Student: What surface does the binder cover on this target, a DUF4326 domain-containing protein from Methanobacteriaceae?

The target sequence is MIEIKKYSKYKGPGEYIGRYNYYYKLKASPLKNPFTGPVNEESKLRLVDKFEKYIKSLPEESEQWKEIRRLQRIYKDKGELTLICWCDPLPCHGEVIKSAILGEIHPKE

The starting minibinder is QLIDDVLKAAYLAVEDPDDEERRNRLIRLLRRFSRADRDRFVDFILREGGRDYLSKAERRRYRRLGKRMFRRASSAEELMRAIVRFMRLLGIPQ

Co-folded model of the target and the binder:
């Protein structure tokens, strides 16, 4: 089972997939969503779609796919995985990462 | 010192915008801001909050926008709202 949790509301183990955070000193994940846009629901949906296309455009050797394979290994070894982000906006780029870990999304070529 | 404390308070206020205590703490700190502090704070947000994803062109664009938003504020409360809005526009946190 792969779950997605919000950092501010979750106290357990997991793998951070967000951007650098100044307050909590969180290191940026290779899987952060780098896209910005206007604040509205339609724009937020576009940012997740952009992230999916971005991930699909990257080769297996990319830092992003290396991180996806690392997460796949953890999931295979433990039968569970928790991804930690901020779920802002909703839907979250974590769903794209979940799909990639499950083999539903593939690198370029 | 002050600018660092303000950024930390801003991160907490943005994280839970319904938390009145977090907003009030940020407002109290902002009463100490000069007009020059407002401009420096825009640059500080962009440097620390956007450092891993903003391009140079995006940073220039958001810098102009942020300075305009913060300069328009006529009270610490208005400035707090502008800061929260600006940081959320940048996707902080995400």
């Amino acid at each position: 089972m792969i779950e997605i949790k919000k950092y501010s509301k979750y106290k357990g183990p997991g793998e951070y997939i967000g951007r650098y955070n100044y307050y909590y000193k969180l290191k940026a994940s290779p899987l952060k969503n780098p896209f910005t846009g206007p604040v509205n629901e339609e724009s937020k949906l576009r940012l997740v779609d952009k992230f999916e296309k971005y991930i699909k455009s990257l080769p297996e050797e990319s830092e992003q796919w290396k991180e996806i394979r690392r997460l796949q290994r953890i999931y295979k070894d433990k039968g569970e995985l928790t991804l930690i982000c901020w779920c802002d906006p909703l839907p979250c780029h974590g769903e794209v990462i979940k799909s990639a870990i499950l083999g539903e999304i593939h690198p370029k070529e | 010192q002050l600018i660092d404390d303000v950024l930390k308070a801003a991160y907490l206020a943005v994280e839970d915008p319904d938390d009145e205590e977090r907003r009030n703490r940020l407002i109290r700190l902002l009463r100490r801001f000069s007009r020059a502090d407002r401009d420096r704070f825009v640059d500080f947000i962009l440097r620390e909050g956007g450092r891993d994803y903003l391009s140079k062109a995006e940073r220039r664009r958001y810098r102009r926008l942020g300075k305009r938003m913060f300069r328009r504020a006529s009270s610490a409360e208005e400035l707090m709202r502008a800061i929260v809005r600006f940081m959320r526009l940048l996707g902080i946190p995400q």

Tutor: Mostly loops: the target's tyrosine-rich stretch from Arg19 to Tyr24, another from Lys32 to Val39, and Ser8 and Trp86. The structures here are models, and every effect on binding is a prediction drawn from them. We compare each mutant with the parent, the best design so far.

Student: Take binder Tyr11 to Ala, Leu12 to Val and Glu48 to Asn. Tyr11 lies against target Asn21, Tyr22 and Tyr23, Leu12 against Tyr23, and Glu48 against Tyr22. Is this mutant a stronger binder?

Tutor: No, it is predicted to be far weaker, with no reliable placement on the target. All three side chains shrink, probably leaving the target's tyrosines less covered, but we can't single out one change.

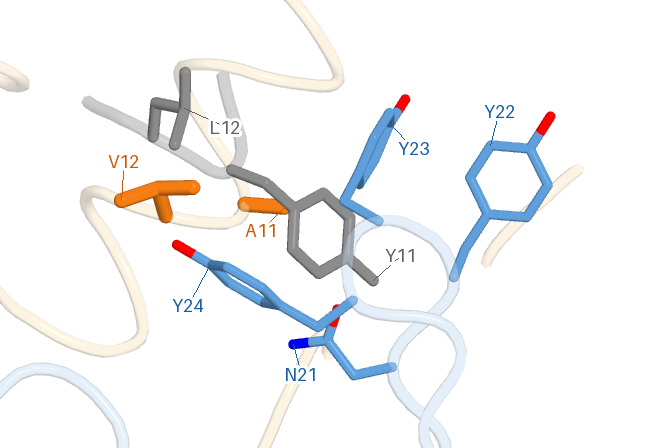
Tyr11 to Ala and Leu12 to Val beside target Asn21, Tyr22, Tyr23 and Tyr24, with old side chains gray, new ones orange and target residues blue. Here and below, any dashes link polar atoms that lie close in one sampled model; the text goes by what most predictions agree on, which may be fewer bonds.

Student: Are Ile27 to Val and Phe41 to Leu, in binder helices 2 and 3, favourable? Neither residue keeps contact with the target.

Tutor: Favourable, the models say, and this becomes the parent. Both stay off the interface, but binder Glu15 gains a hydrogen bond to target Ser8 and binder Phe44 meets target Tyr22, while binder Asp52 loses a backbone bond to target Lys32. Perhaps the helices settle differently.

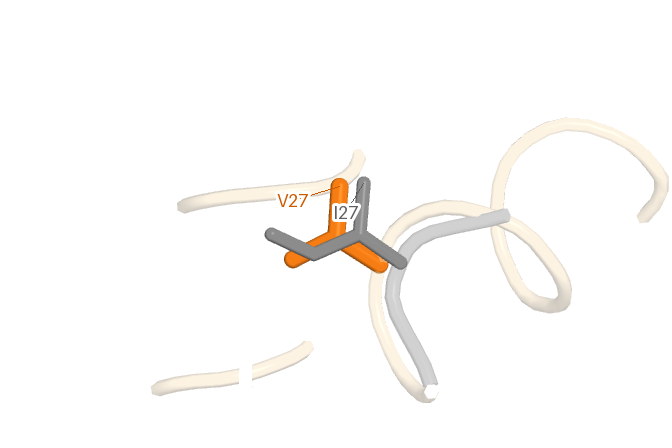
Ile27 to Val, with no target residue near enough to draw.

Student: Binder Lys8 rests on target Tyr22 and Tyr23, and Phe44 on Tyr22. Do Lys8 to Leu and Phe44 to Trp cost us anything?

Tutor: Yes, a great deal of predicted binding, and no dependable complex emerges. Branched leucine may fit the rings less well than flexible lysine, or tryptophan may crowd them.

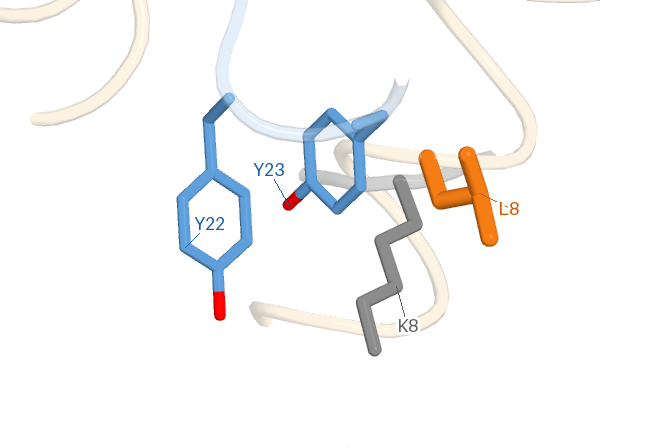
Lys8 to Leu beside target Tyr22 and Tyr23.

Student: Is a mutant with Lys56 to Glu, Leu89 to Thr and Pro93 to Met stronger? Lys56 is off the interface, Leu89 grazes target Gly37 and Pro38, and Pro93 sits on target Trp86.

Tutor: No, it is computed to be about equivalent, so the parent stays. Met93 still covers Trp86, plausibly doing proline's nonpolar job. Thr89 skims target Thr36 and Gly37, and a few contacts elsewhere lapse.

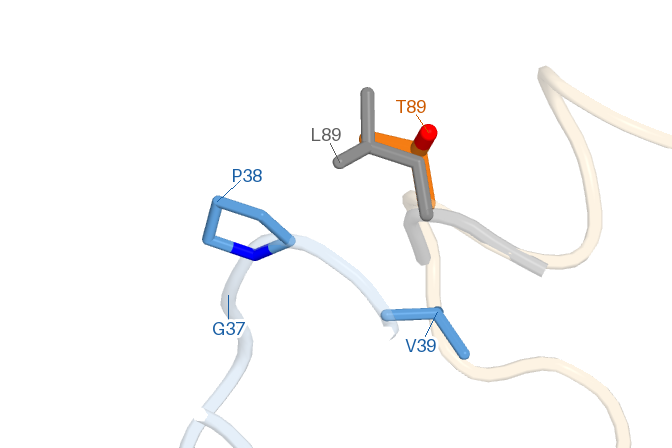
Leu89 to Thr beside target Gly37, Pro38 and Val39.

Student: The backbone of Gly91, in the binder's tail, hydrogen-bonds to target Arg19. Is Gly91 to Arg favourable or unfavourable?

Tutor: Strongly unfavourable in the prediction, which finds no convincing way to dock it. A long, positive side chain near Arg19 could bring crowding and repulsion, and the tail may need glycine's flexibility.

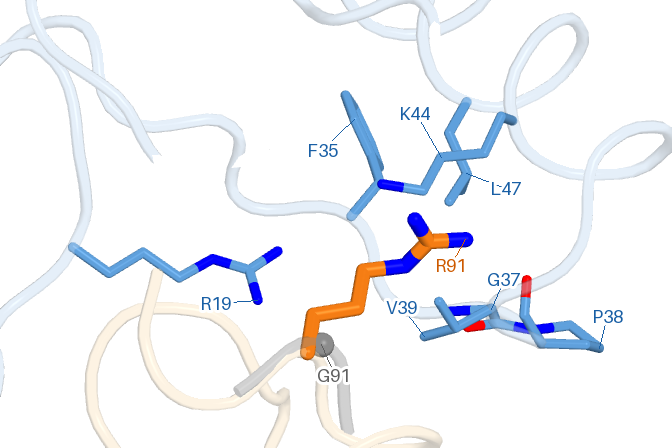
Gly91 to Arg, overlaid on the parent's pose, with target residues including Arg19, Val39 and Lys44.

Student: Glu15, in binder helix 1, hydrogen-bonds to target Ser8 and Tyr24 and touches Trp86. Does Glu15 to Phe cost anything?

Tutor: Yes, the modelled loss is large. The ring contacts target Tyr23, Tyr24 and Trp86 but cannot accept hydrogen bonds. Despite its aromatic neighbours, this spot seems to want a partner for the hydroxyls.

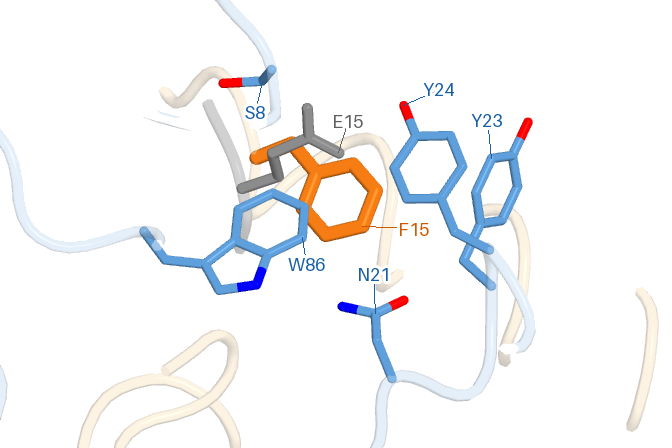
Glu15 to Phe among target Ser8, Asn21, Tyr23, Tyr24 and Trp86.

Student: Binder Glu48 leans on target Tyr22, and Leu54 brushes target Thr36. Do Glu48 to Leu and Leu54 to Met make a stronger binder?

Tutor: No, it is expected to be much weaker, and its position is uncertain. Both mutants replacing Glu48 fare badly, suggesting that its length or charge matters, though each carries other changes.

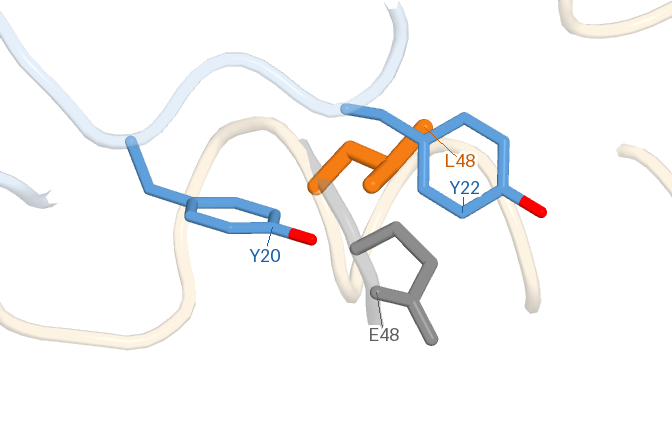
Glu48 to Leu, overlaid on the parent's pose, beside target Tyr20 and Tyr22.

Student: Binder Gln94 hydrogen-bonds to target Arg19, including backbone to backbone. Is Gln94 to Arg favourable?

Tutor: It looks neutral in the models and isn't kept. The backbone pairing survives, and Arg94 bonds to the backbone of target Phe35 and Gly37. Its positive charge near Arg19 may cancel that gain.

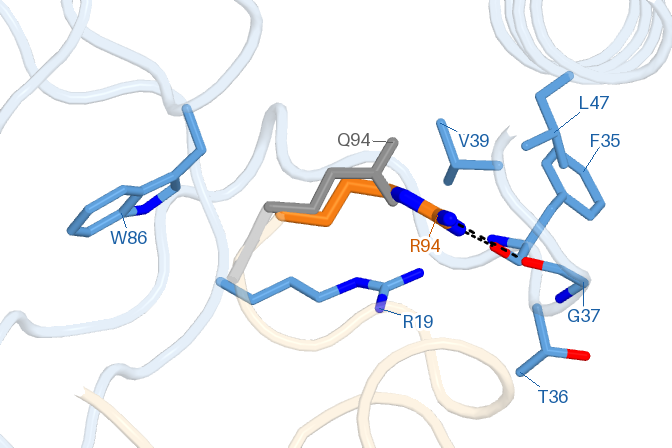
Gln94 to Arg with target residues including Arg19, Phe35 and Gly37.

Student: Leu90, in binder helix 5, makes a backbone hydrogen bond to target Arg19. Is there a cost to Leu90 to Tyr?

Tutor: Yes, predicted binding drops. The backbone bonds to target Thr36 instead, binder Pro93 leaves target Trp86, and binder Asp52 loses its bond to target Tyr20. The larger ring may shift the binder.

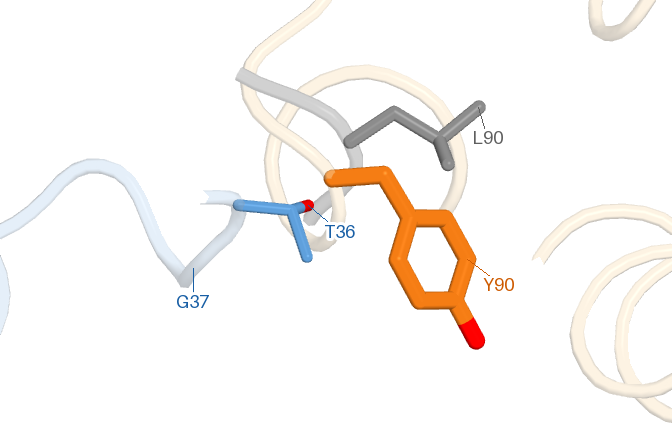
Leu90 to Tyr beside target Thr36 and Gly37.

Student: Tyr62, in binder helix 4, touches and hydrogen-bonds to target Thr36. Is the Tyr62 to Phe mutant stronger?

Tutor: Yes, it is predicted to be stronger and becomes the parent. The ring stays on Thr36, binder Leu54 joins it, and binder Asp52 settles against target Arg19. Removing the hydroxyl may allow a closer fit, worth more than its hydrogen bond.

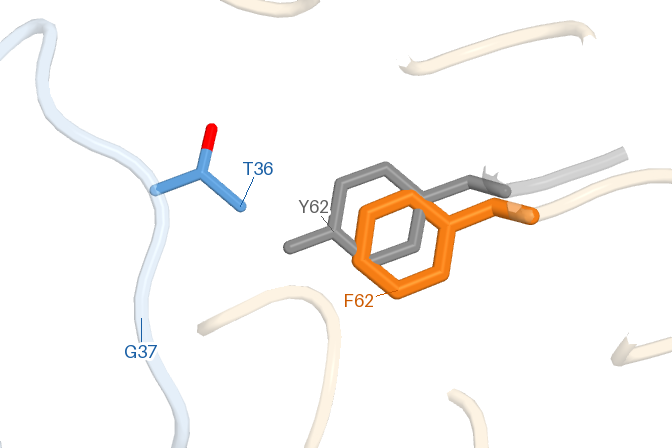
Tyr62 to Phe beside target Thr36 and Gly37.

Student: What about Leu89 to Asn, where leucine just reaches target Gly37 and Pro38: favourable or unfavourable?

Tutor: Neither, as computed, so the parent stands. Asparagine makes the same glancing contact, which suggests this edge position needs no hydrophobic side chain.

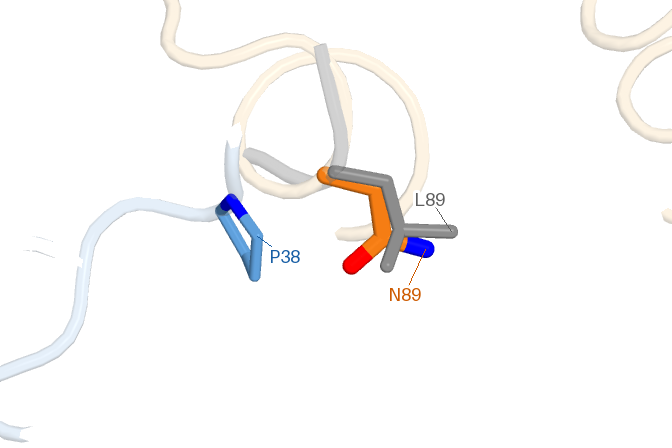
Leu89 to Asn beside target Pro38.

Student: Binder Phe44 contacts target Tyr22, and Ile92 grazes target Val39. Do Phe44 to Val and Ile92 to Pro cost us binding?

Tutor: Yes, the predicted loss is severe, with no trustworthy pose. Valine may be too short to reach Tyr22, and proline could distort the tail next to Gly91.

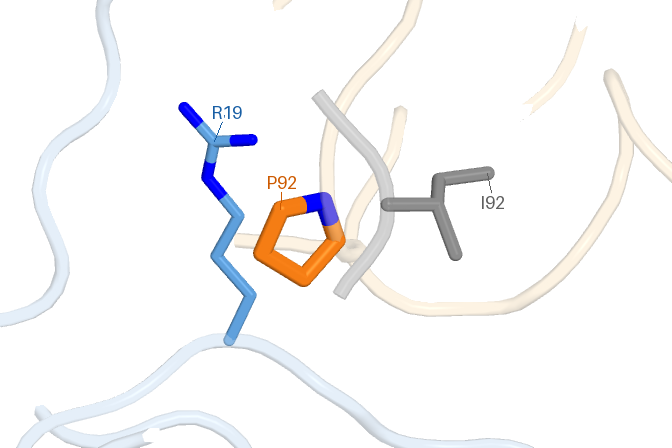
Ile92 to Pro, overlaid on the parent's pose, beside target Arg19.

Student: Now combine Phe44 to Val with Tyr53 to Phe and Gln94 to Ala. Tyr53 lies against target Arg19, Pro34 and Thr36, while Gln94 pairs with Arg19 and hydrogen-bonds to target Lys44. Stronger?

Tutor: No, weaker in the models. Phe53 keeps its contacts and Ala94 its backbone pairing, but Val44 leaves target Tyr22 and the Lys44 bond goes. Either loss could contribute. This mutant does dock, hinting that Pro92 adds to the previous one's trouble.

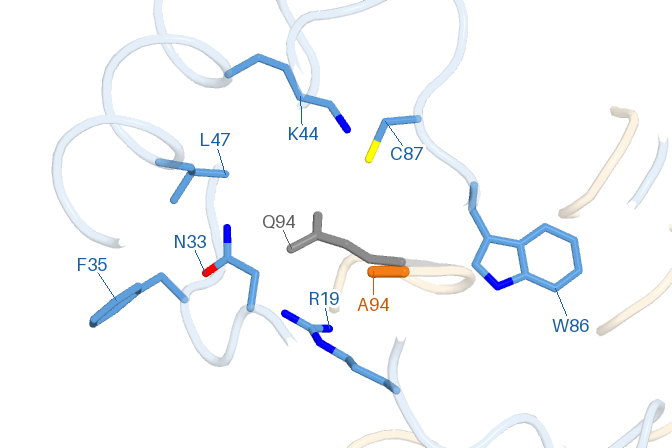
Gln94 to Ala with target residues including Arg19, Phe35 and Lys44.

Student: Are Leu7 to Lys, Asp52 to Glu and Arg88 to Leu favourable? Leu7 touches target Tyr22, and Arg88 bonds to target Val39's backbone. Asp52 nestles among target Arg19, Tyr20, Ala28 and Lys32, bonding to Tyr20's backbone.

Tutor: They are predicted to be very unfavourable. Lys7 still touches Tyr22 and Leu88 keeps a backbone pairing with Val39, but Glu52 only skims Lys32, and other helix 1 contacts loosen. Glutamate may be too long for that niche, though it isn't tested alone.

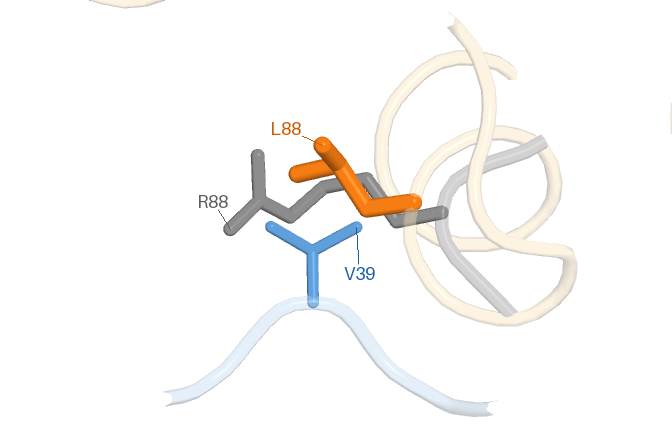
Arg88 to Leu beside target Val39.

Student: Do Gln1 to Asn, Lys56 to Glu and Leu89 to Asn cost anything? Only Leu89 touches the target, lightly, at Gly37 and Pro38.

Tutor: No, the mutant gains predicted binding and becomes the parent. The contacts are essentially unchanged and don't explain it. Asn89 alone looks neutral, so the other changes or the combination may be responsible.

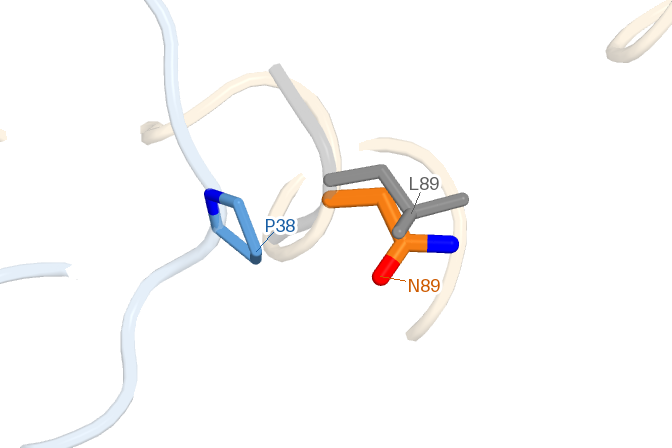
Leu89 to Asn next to target Pro38.

Student: Is a mutant with Glu15 to Thr, Tyr53 to Phe and Leu90 to Phe stronger? Glu15 bonds to target Ser8 and Tyr24, Tyr53 covers target Arg19, Pro34 and Thr36, and Leu90 brushes Arg19, Thr36 and Gly37.

Tutor: No, it is computed to be far weaker, with no settled binding mode. Threonine is probably too short to replace glutamate, and a ring at 90 echoes the weaker Tyr90 mutant, but we can't apportion the loss.

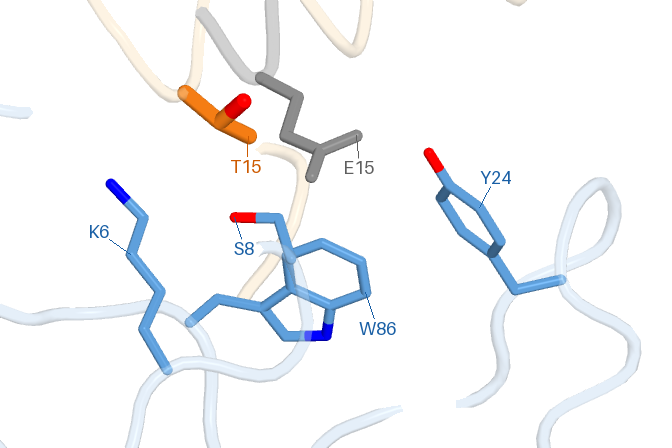
Glu15 to Thr with target Lys6, Ser8, Tyr24 and Trp86.

Student: Are Glu15 to Pro, Ile92 to Val and Pro93 to Phe favourable? Glu15 has those same bonds, Ile92 skims target Val39, and Pro93 rests on target Trp86.

Tutor: Highly unfavourable, by prediction. Phe93 keeps Trp86, and binder Asp16 picks up target Lys6 and Ser8, but the Tyr24 bond goes, and binder Asp4, Lys8 and Phe44 all leave target Tyr22. Proline may disturb helix 1, though the tail changes could contribute.

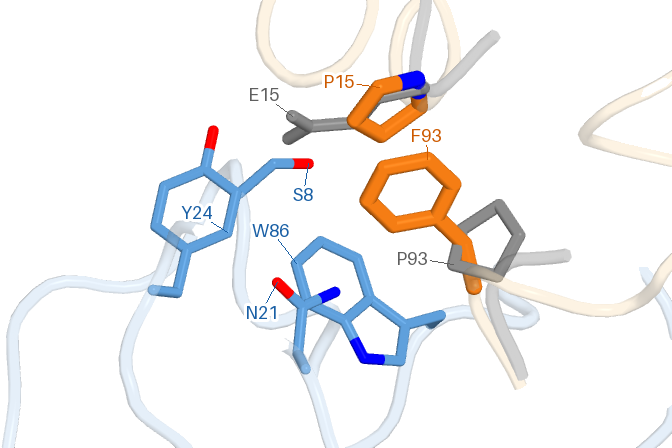
Glu15 to Pro and Pro93 to Phe with target Ser8, Asn21, Tyr24 and Trp86.

Student: Which design comes out best?

Tutor: The one carrying Gln1 to Asn, Ile27 to Val, Phe41 to Leu, Lys56 to Glu, Tyr62 to Phe and Leu89 to Asn. Its modelled interface is confident, and it is predicted to bind far better than the start.

Its sequence is NLIDDVLKAAYLAVEDPDDEERRNRLVRLLRRFSRADRDRLVDFILREGGRDYLSEAERRRFRRLGKRMFRRASSAEELMRAIVRFMRNLGIPQ

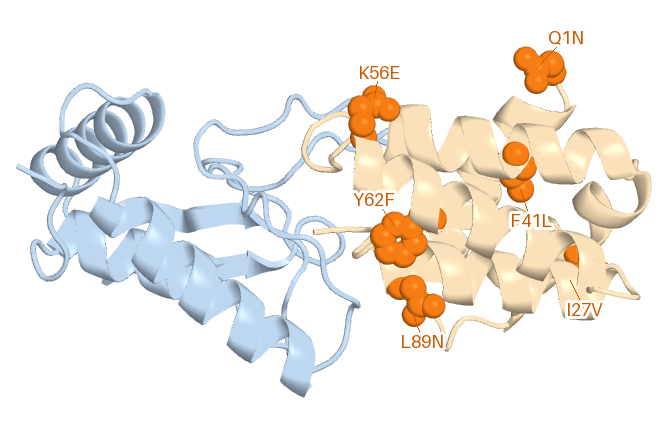
The final complex, with the target pale blue, the binder pale orange and side chains that differ from the start as orange spheres.

Student: So what does this target want from a binder?

Tutor: The predictions favour surrounding target Tyr22 and Tyr23 with binder Leu7, Lys8, Tyr11, Leu12, Phe44 and Glu48, with Asp4 supplying a hydrogen bond. They favour glutamate at 15 for target Ser8 and Tyr24, short aspartate at 52 by target Tyr20, and rings at 53 and 62 against target Thr36, with no hydroxyl at 62. Near the binder's end, they favour backbone bonds to target Arg19 and Val39, glycine at 91 and nonpolar cover for target Trp86 at 93. Positions 89 and 94 appear more forgiving.

They argue against an aromatic at 15 or 90 and arginine at 91. Less certainly, since those changes come in groups, they discourage trimming the side chains around the target's tyrosines, lengthening Asp52, and putting proline at 15 or 92.